Engineer: The target is a bacterial archease domain-containing protein: MKSYKILDHTADIGIEVCGKTKKEALANTVEAMFDLIADSENISVVQEKHLTITGADTADMLINLLREALYLFHADAWLCKRCEILELNDEKVAARVFGEPYAAKKHQLKMEIKAVTYHTLKIERVEKGWRARVIFDV

The starting nanobody, numbered sequentially along its chain, is: QVQLQESGGGLVQPGGSLRLSCAASGSISSINRMGWYRQAPGKQRELVAAIYRAGILSYADSVKGRFTISRDNAKNTVYLQMNSLKPEDTAVYYCTAGLKGESVRYWGQGTQVTVSS

A model of the two together, with the target as the first chain:
């Protein structure tokens, strides 16, 4: 079962992602972005990478985290399967990401995510936890 | 701060081939995504093909199997090999470059490709 919902139609793709905590919402959003790129079932955890992200607020840190994780794929051909947020405060996110190098014989790419946008970007407290909404340029 | 220079366009008969080149110069160290867009008269500009720094590729459905994008990072040059050209491939082809976090930041001036009997 997927931990996110694709929002109604646009020329781009928007997702809504929930978590019981703010940390979980951030981690789940990274994982959802990569499930859009390739089936997460086919990504093995072989390697671990560390990301340290700054930003002006939680939404800014969310987009910067997503952009950095996406850059691992664009620049290093590295696919993320799982994300764990180690530290989250007013200025910083420290995360571990787990995955492996892309291999064409193993991973079928589902769509190109060109960029993560600020358009209607939001992360907010809701009744059952936290909700993030993100729009990707595809 | 990045200049893109296309070459290789022209007139070709249906079924023919062309190879487009685009050399990037200037502040090129941060370029992540290079590619080609095209615009036919009366139509919206559309992605043709793109290639990322790590070699990840993207193609429009209409050109898959006929066009091949490649990149020479040492020369900061992207190529588009266009085979089995059709009249509907007639357009101005634009080289593009995007930085980290962007799909496109810089556009070339464009080169005309005309596929006609």

Analyst: Every structure and binding outcome here is computed, not measured.

Engineer: The binder's Ser58, in CDR2, rests against the target's Glu112 and hydrogen-bonds to it. Which way does predicted affinity move with serine 58 to glutamate?

Analyst: Sharply downward, with no reliable bound structure. Replacing a small hydrogen-bond donor with a longer, negative side chain probably repels Glu112.

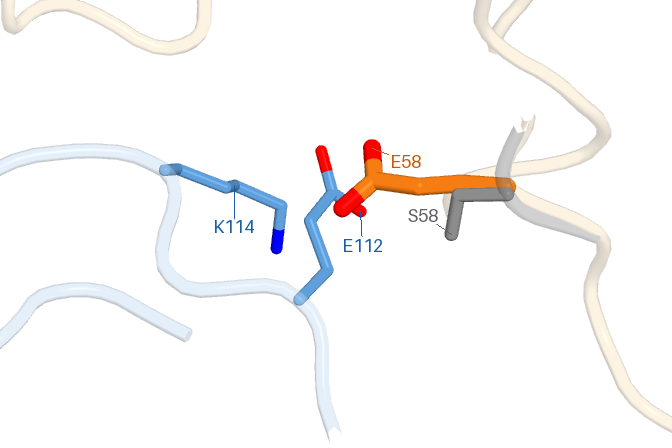
Serine 58 to glutamate, overlaid on the parent's pose near Glu112 and Lys114, with the old side chain gray, the new orange and target residues blue. Dashes in these pictures mark polar contacts in a single prediction; the text goes by what most predictions agree on, which may be fewer bonds.

Engineer: Take asparagine 32 to tyrosine and arginine 33 to alanine in CDR1, with lysine 100 to tyrosine in CDR3. Asn32 touches the target's Tyr71 and hydrogen-bonds to His74. Arg33 forms a salt bridge with Glu112 and lies against the like-charged Lys114. Lys100 pairs with Glu68 and touches Tyr71. True or false: this costs predicted binding.

Analyst: True, a great deal, and the binder finds no convincing position. Removing both salt bridges is a plausible cause, though the mutations can't be judged separately.

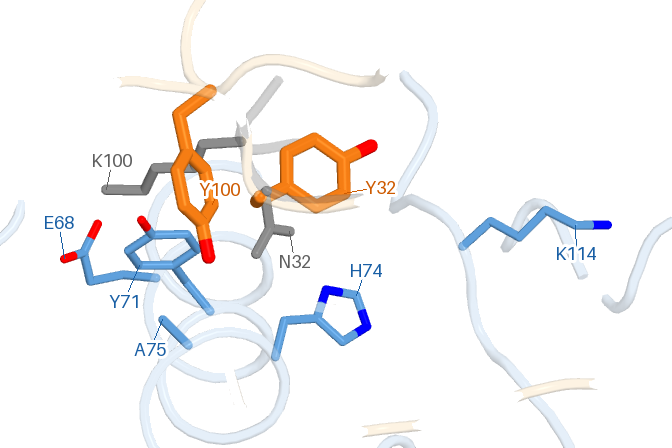
Asparagine 32 and lysine 100 to tyrosine, overlaid near the target's Glu68, Tyr71 and His74.

Engineer: Now combine asparagine 32 to tyrosine, tyrosine 52 to methionine and serine 103 to histidine. Asn32 meets the target's Tyr71 and His74. Tyr52, in CDR2, lies against His74 and Glu112, hydrogen-bonding to the latter. Ser103, in CDR3, touches Lys114 and hydrogen-bonds to Asp137. Is predicted affinity intact?

Analyst: No, it drops steeply, leaving the binding mode uncertain. Methionine can't replace tyrosine's hydroxyl, and the two new rings may also crowd the interface.

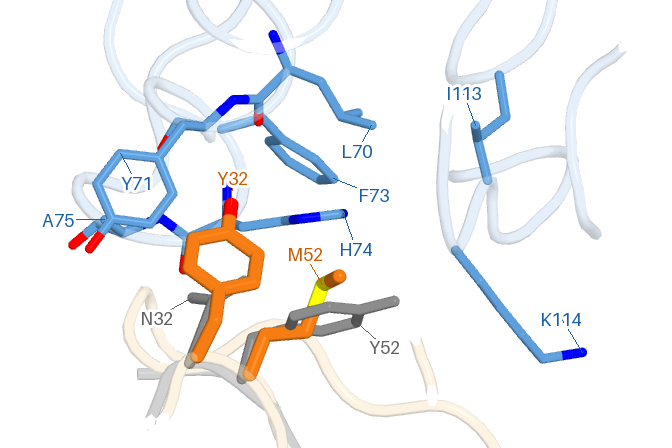
Tyrosine 52 to methionine and asparagine 32 to tyrosine, overlaid near the target's Tyr71 and His74.

Engineer: The binder's Ile56, in CDR2, nestles against the target's Phe73 and Tyr102. Does isoleucine 56 to arginine make a poorer predicted binder than the parent?

Analyst: Yes, far poorer, with no dependable pose. This aromatic patch likely prefers a compact hydrophobic group to a long, charged one.

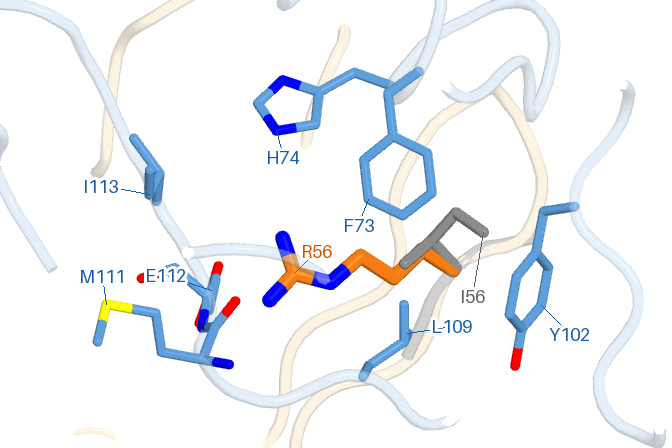
Isoleucine 56 to arginine, overlaid near the target's Phe73 and Tyr102.

Engineer: Consider serine 29 to isoleucine in CDR1, with lysine 100 to tyrosine and valine 104 to alanine in CDR3. Only Lys100 has steady target contacts, with Glu68 and Tyr71. Where does predicted affinity go?

Analyst: Far down, and no clear complex forms. I suspect the lost charge pair with Glu68, but the other mutations could disturb their loops.

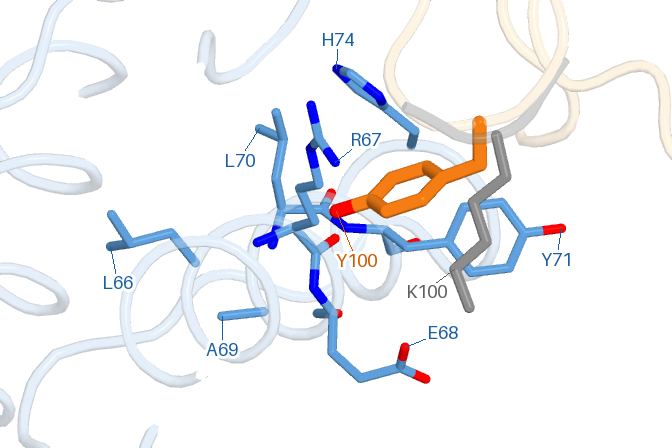
Lysine 100 to tyrosine, overlaid near the target's Glu68 and Tyr71.

Engineer: Take asparagine 32 to isoleucine, arginine 53 to lysine and lysine 100 to arginine. Asn32 contacts the target's Tyr71 and His74, and Lys100 contacts Glu68 and Tyr71. Arg53, in CDR2, hydrogen-bonds to Tyr71 and touches Ala75. True or false: predicted binding suffers.

Analyst: False, it gains, and this mutant becomes the parent. Ile32 lies against Tyr71 and His74, Lys53 keeps only Ala75, and Arg100 retains the Glu68 salt bridge and Tyr71 contact. Elsewhere, Ile56 loses touch with Tyr102. Hydrophobic packing on this helix may outweigh the lost hydrogen bonds, but no single mutation can take the credit.

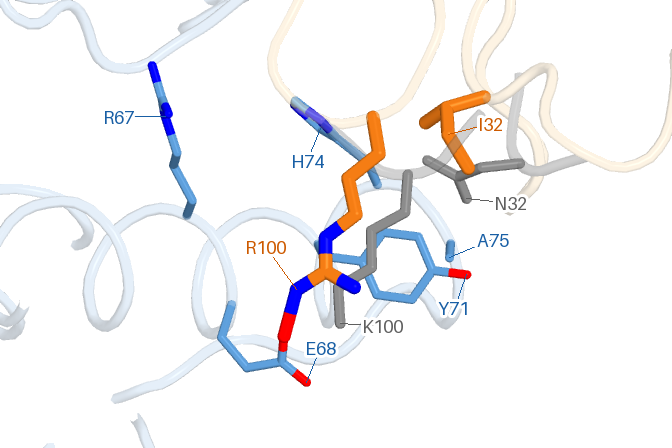
Asparagine 32 to isoleucine and lysine 100 to arginine, by the target's Glu68, Tyr71 and His74.

Engineer: What about arginine 33 to glutamine, tyrosine 52 to serine and serine 103 to asparagine? Arg33 and Tyr52 both engage the target's Glu112, Tyr52 also touches His74, and Ser103 meets Lys114 and Asp137. Does predicted affinity survive?

Analyst: No, it falls heavily, with no trustworthy placement. Changing two of Glu112's partners at once, one losing its charge and the other its reach, may be responsible.

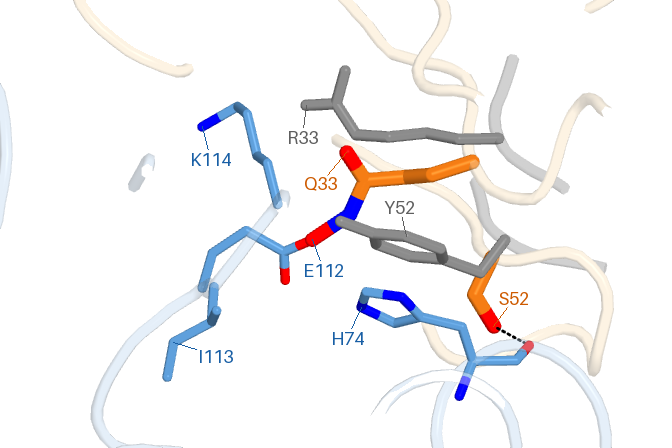
Arginine 33 to glutamine and tyrosine 52 to serine, by the target's His74, Glu112 and Lys114.

Engineer: In this parent, Ile56 sits against the target's Phe73 and Ala77. Is the isoleucine 56 to arginine mutant a weaker predicted binder here?

Analyst: Yes, much weaker, again without a credible pose. Burying a charge against these nonpolar neighbours seems costly in either background.

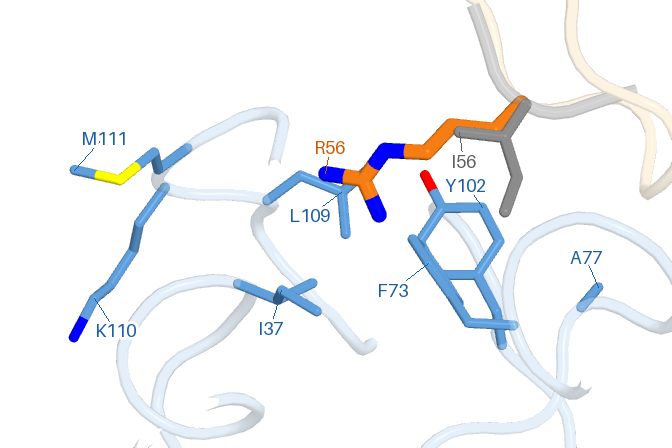
Isoleucine 56 to arginine, overlaid near the target's Phe73, Ala77 and Tyr102.

Engineer: Serine 103 to glycine removes the side chain that touches the target's Lys114 and hydrogen-bonds to Asp137. Which direction does predicted affinity take?

Analyst: Upward, making this the new parent. Gly103 only grazes Lys114, Ala115 and Asp137. However, the binder's framework Tyr37 now hydrogen-bonds to Lys114, Ile32 reaches Ala75, and Ile56 regains Tyr102. A smaller, more flexible residue may let the whole binder settle more snugly.

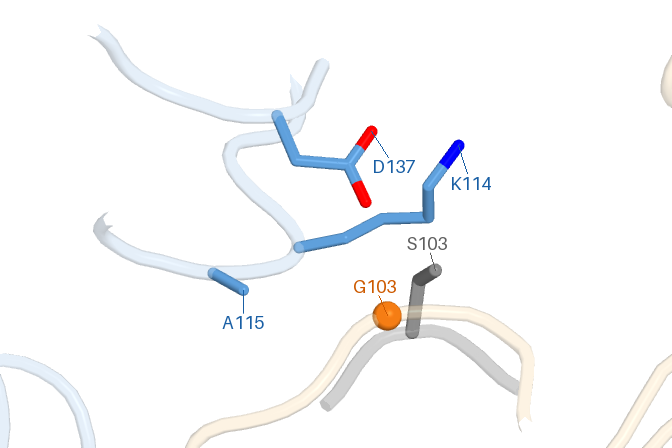
Serine 103 to glycine, by the target's Lys114, Ala115 and Asp137.

Engineer: The binder's Ala54, in CDR2, makes a backbone-to-backbone hydrogen bond with the target's His74 and touches Ala75, Asp76 and Ala77. True or false: alanine 54 to serine sacrifices predicted binding.

Analyst: False, it stays about level, so the parent stands. Ser54 keeps those contacts and adds hydrogen bonds to the backbone of Phe73 and His74. These perhaps only repay the cost of stripping water from the hydroxyl.

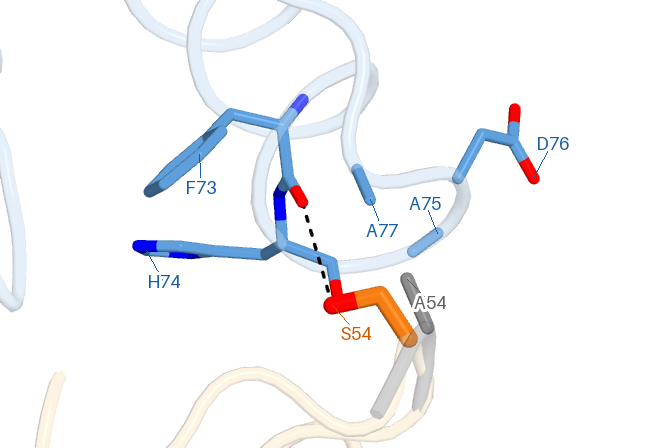
Alanine 54 to serine, by the target's Phe73, His74, Ala75, Asp76 and Ala77.

Engineer: The binder's Ile32 rests on the target's Tyr71, His74 and Ala75. Does isoleucine 32 to methionine preserve predicted affinity?

Analyst: No, it drops, so isoleucine stays. Met32 touches the same residues, so the contacts don't explain the loss. A stiffer, branched side chain may simply fit at less cost.

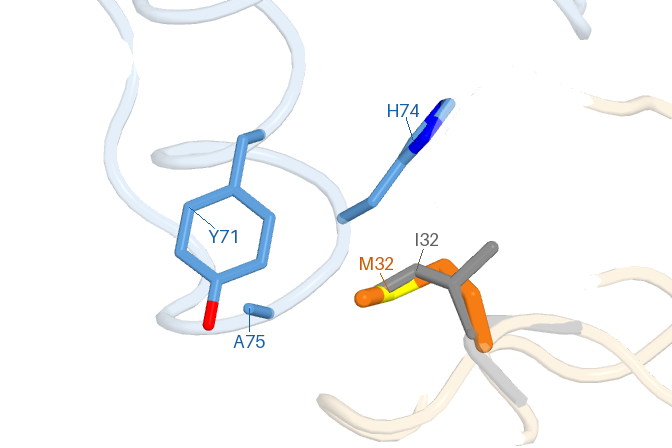
Isoleucine 32 to methionine, by the target's Tyr71, His74 and Ala75.

Engineer: The binder's Arg33 pairs with the target's Glu112 but also lies against the positive Lys114. Is arginine 33 to asparagine, alone, predicted to bind less well than the parent?

Analyst: Yes, far less well, with no settled pose. The salt bridge apparently matters more than any repulsion from Lys114, and asparagine has neither the charge nor the length for it.

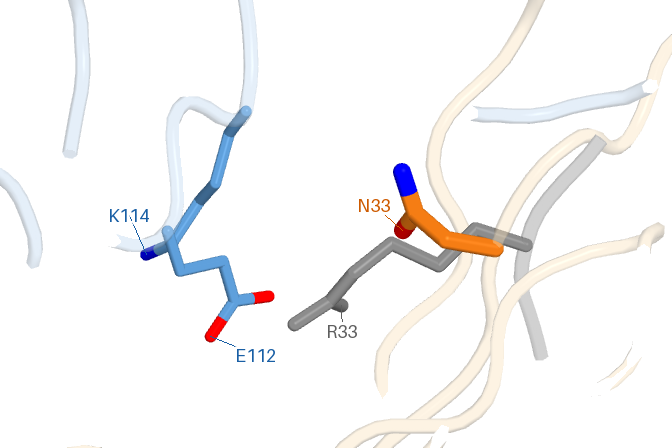
Arginine 33 to asparagine, by the target's Glu112 and Lys114.

Engineer: The binder's Tyr52 spans the target's His74 and Glu112, hydrogen-bonding to the glutamate. How does predicted affinity shift with tyrosine 52 to asparagine?

Analyst: Steeply downward, and the pose becomes doubtful. Asparagine can donate a hydrogen bond, but probably lacks the ring's reach and packing surface.

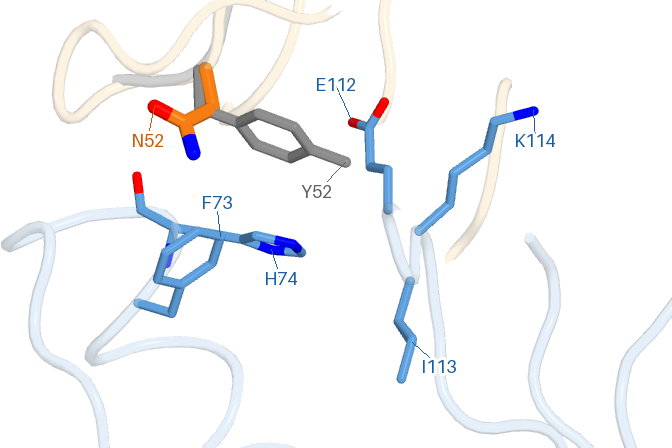
Tyrosine 52 to asparagine, by the target's His74 and Glu112.

Engineer: The binder's Val104 just brushes the target's Lys114. True or false: valine 104 to isoleucine costs predicted binding.

Analyst: False, it is essentially unchanged, and the parent remains. Ile104 makes no lasting target contact, so the extra carbon likely has nothing to grip.

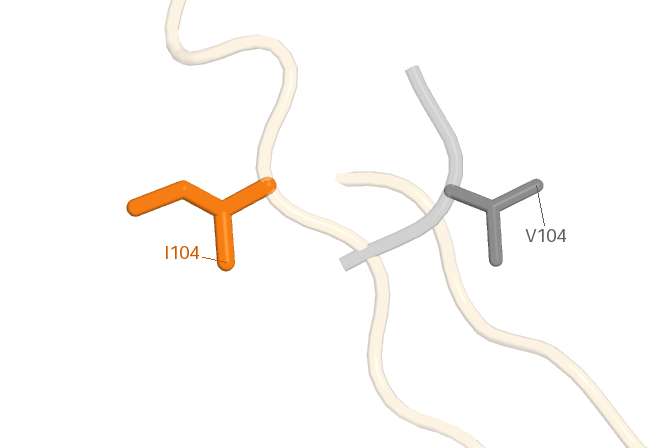
Valine 104 to isoleucine, with the parent overlaid on the mutant's pose and no target residue close enough to draw.

Engineer: Combine tyrosine 52 to glutamine, lysine 53 to phenylalanine and arginine 100 to methionine. Tyr52 contacts the target's His74 and Glu112, Lys53 touches Ala75, and Arg100 pairs with Glu68 beside Tyr71. Does predicted affinity hold?

Analyst: No, it plunges, with no reliable complex. Losing Tyr52's ring or the Glu68 salt bridge could explain it, and the part played by Phe53 is unknown.

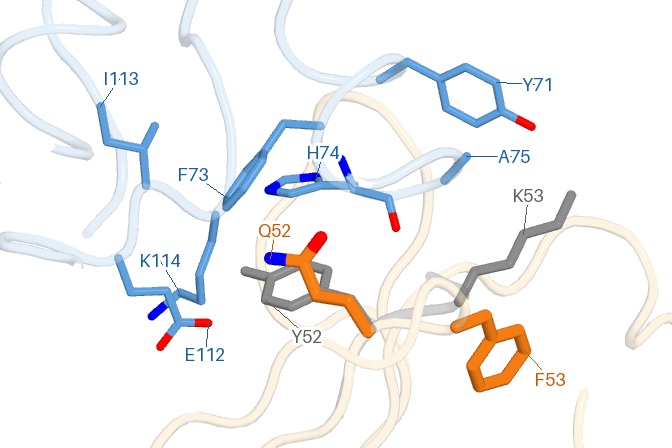
Tyrosine 52 to glutamine and lysine 53 to phenylalanine, overlaid near the target's His74, Ala75 and Glu112.

Engineer: Which design comes out best overall?

Analyst: The one carrying asparagine 32 to isoleucine, arginine 53 to lysine, lysine 100 to arginine and serine 103 to glycine. It is predicted to bind far better than the start, with a confidently modelled interface.

Its sequence is: QVQLQESGGGLVQPGGSLRLSCAASGSISSIIRMGWYRQAPGKQRELVAAIYKAGILSYADSVKGRFTISRDNAKNTVYLQMNSLKPEDTAVYYCTAGLRGEGVRYWGQGTQVTVSS

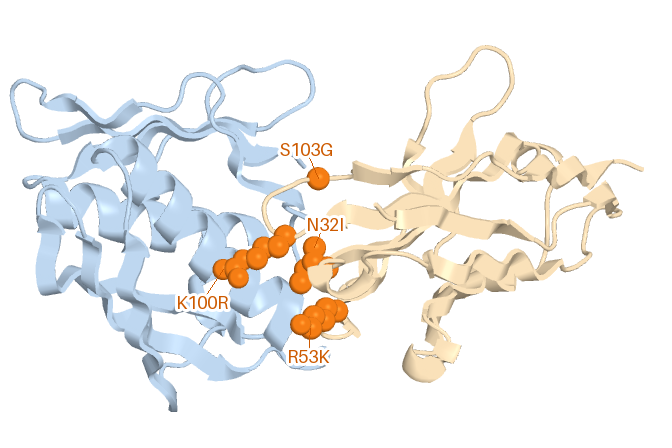
The final complex, target pale blue and binder pale orange, with side chains that differ from the start as orange spheres.

Engineer: What does this target want from a binder?

Analyst: The predictions favor surrounding the target's Glu112 with a long positive side chain at binder position 33, a tyrosine at 52 and a small hydrogen-bond donor at 58. They also favor a positive partner for Glu68 at position 100, though that evidence comes only from combined mutations.

Against the target's helix, isoleucine at binder position 32 is preferred to methionine, and Lys53 touches Ala75. Alanine or serine at 54 keeps the backbone bond to His74, while hydrophobic Ile56 covers Phe73, Ala77 and Tyr102. Near the target's Lys114, glycine at 103 is favored and comes with a hydrogen bond from the binder's Tyr37.

The predictions argue against an acid at binder position 58, arginine at 56, and shortening 33 or 52. Extra hydrogen bonds at 54 or extra bulk at 104 bring no clear computed gain.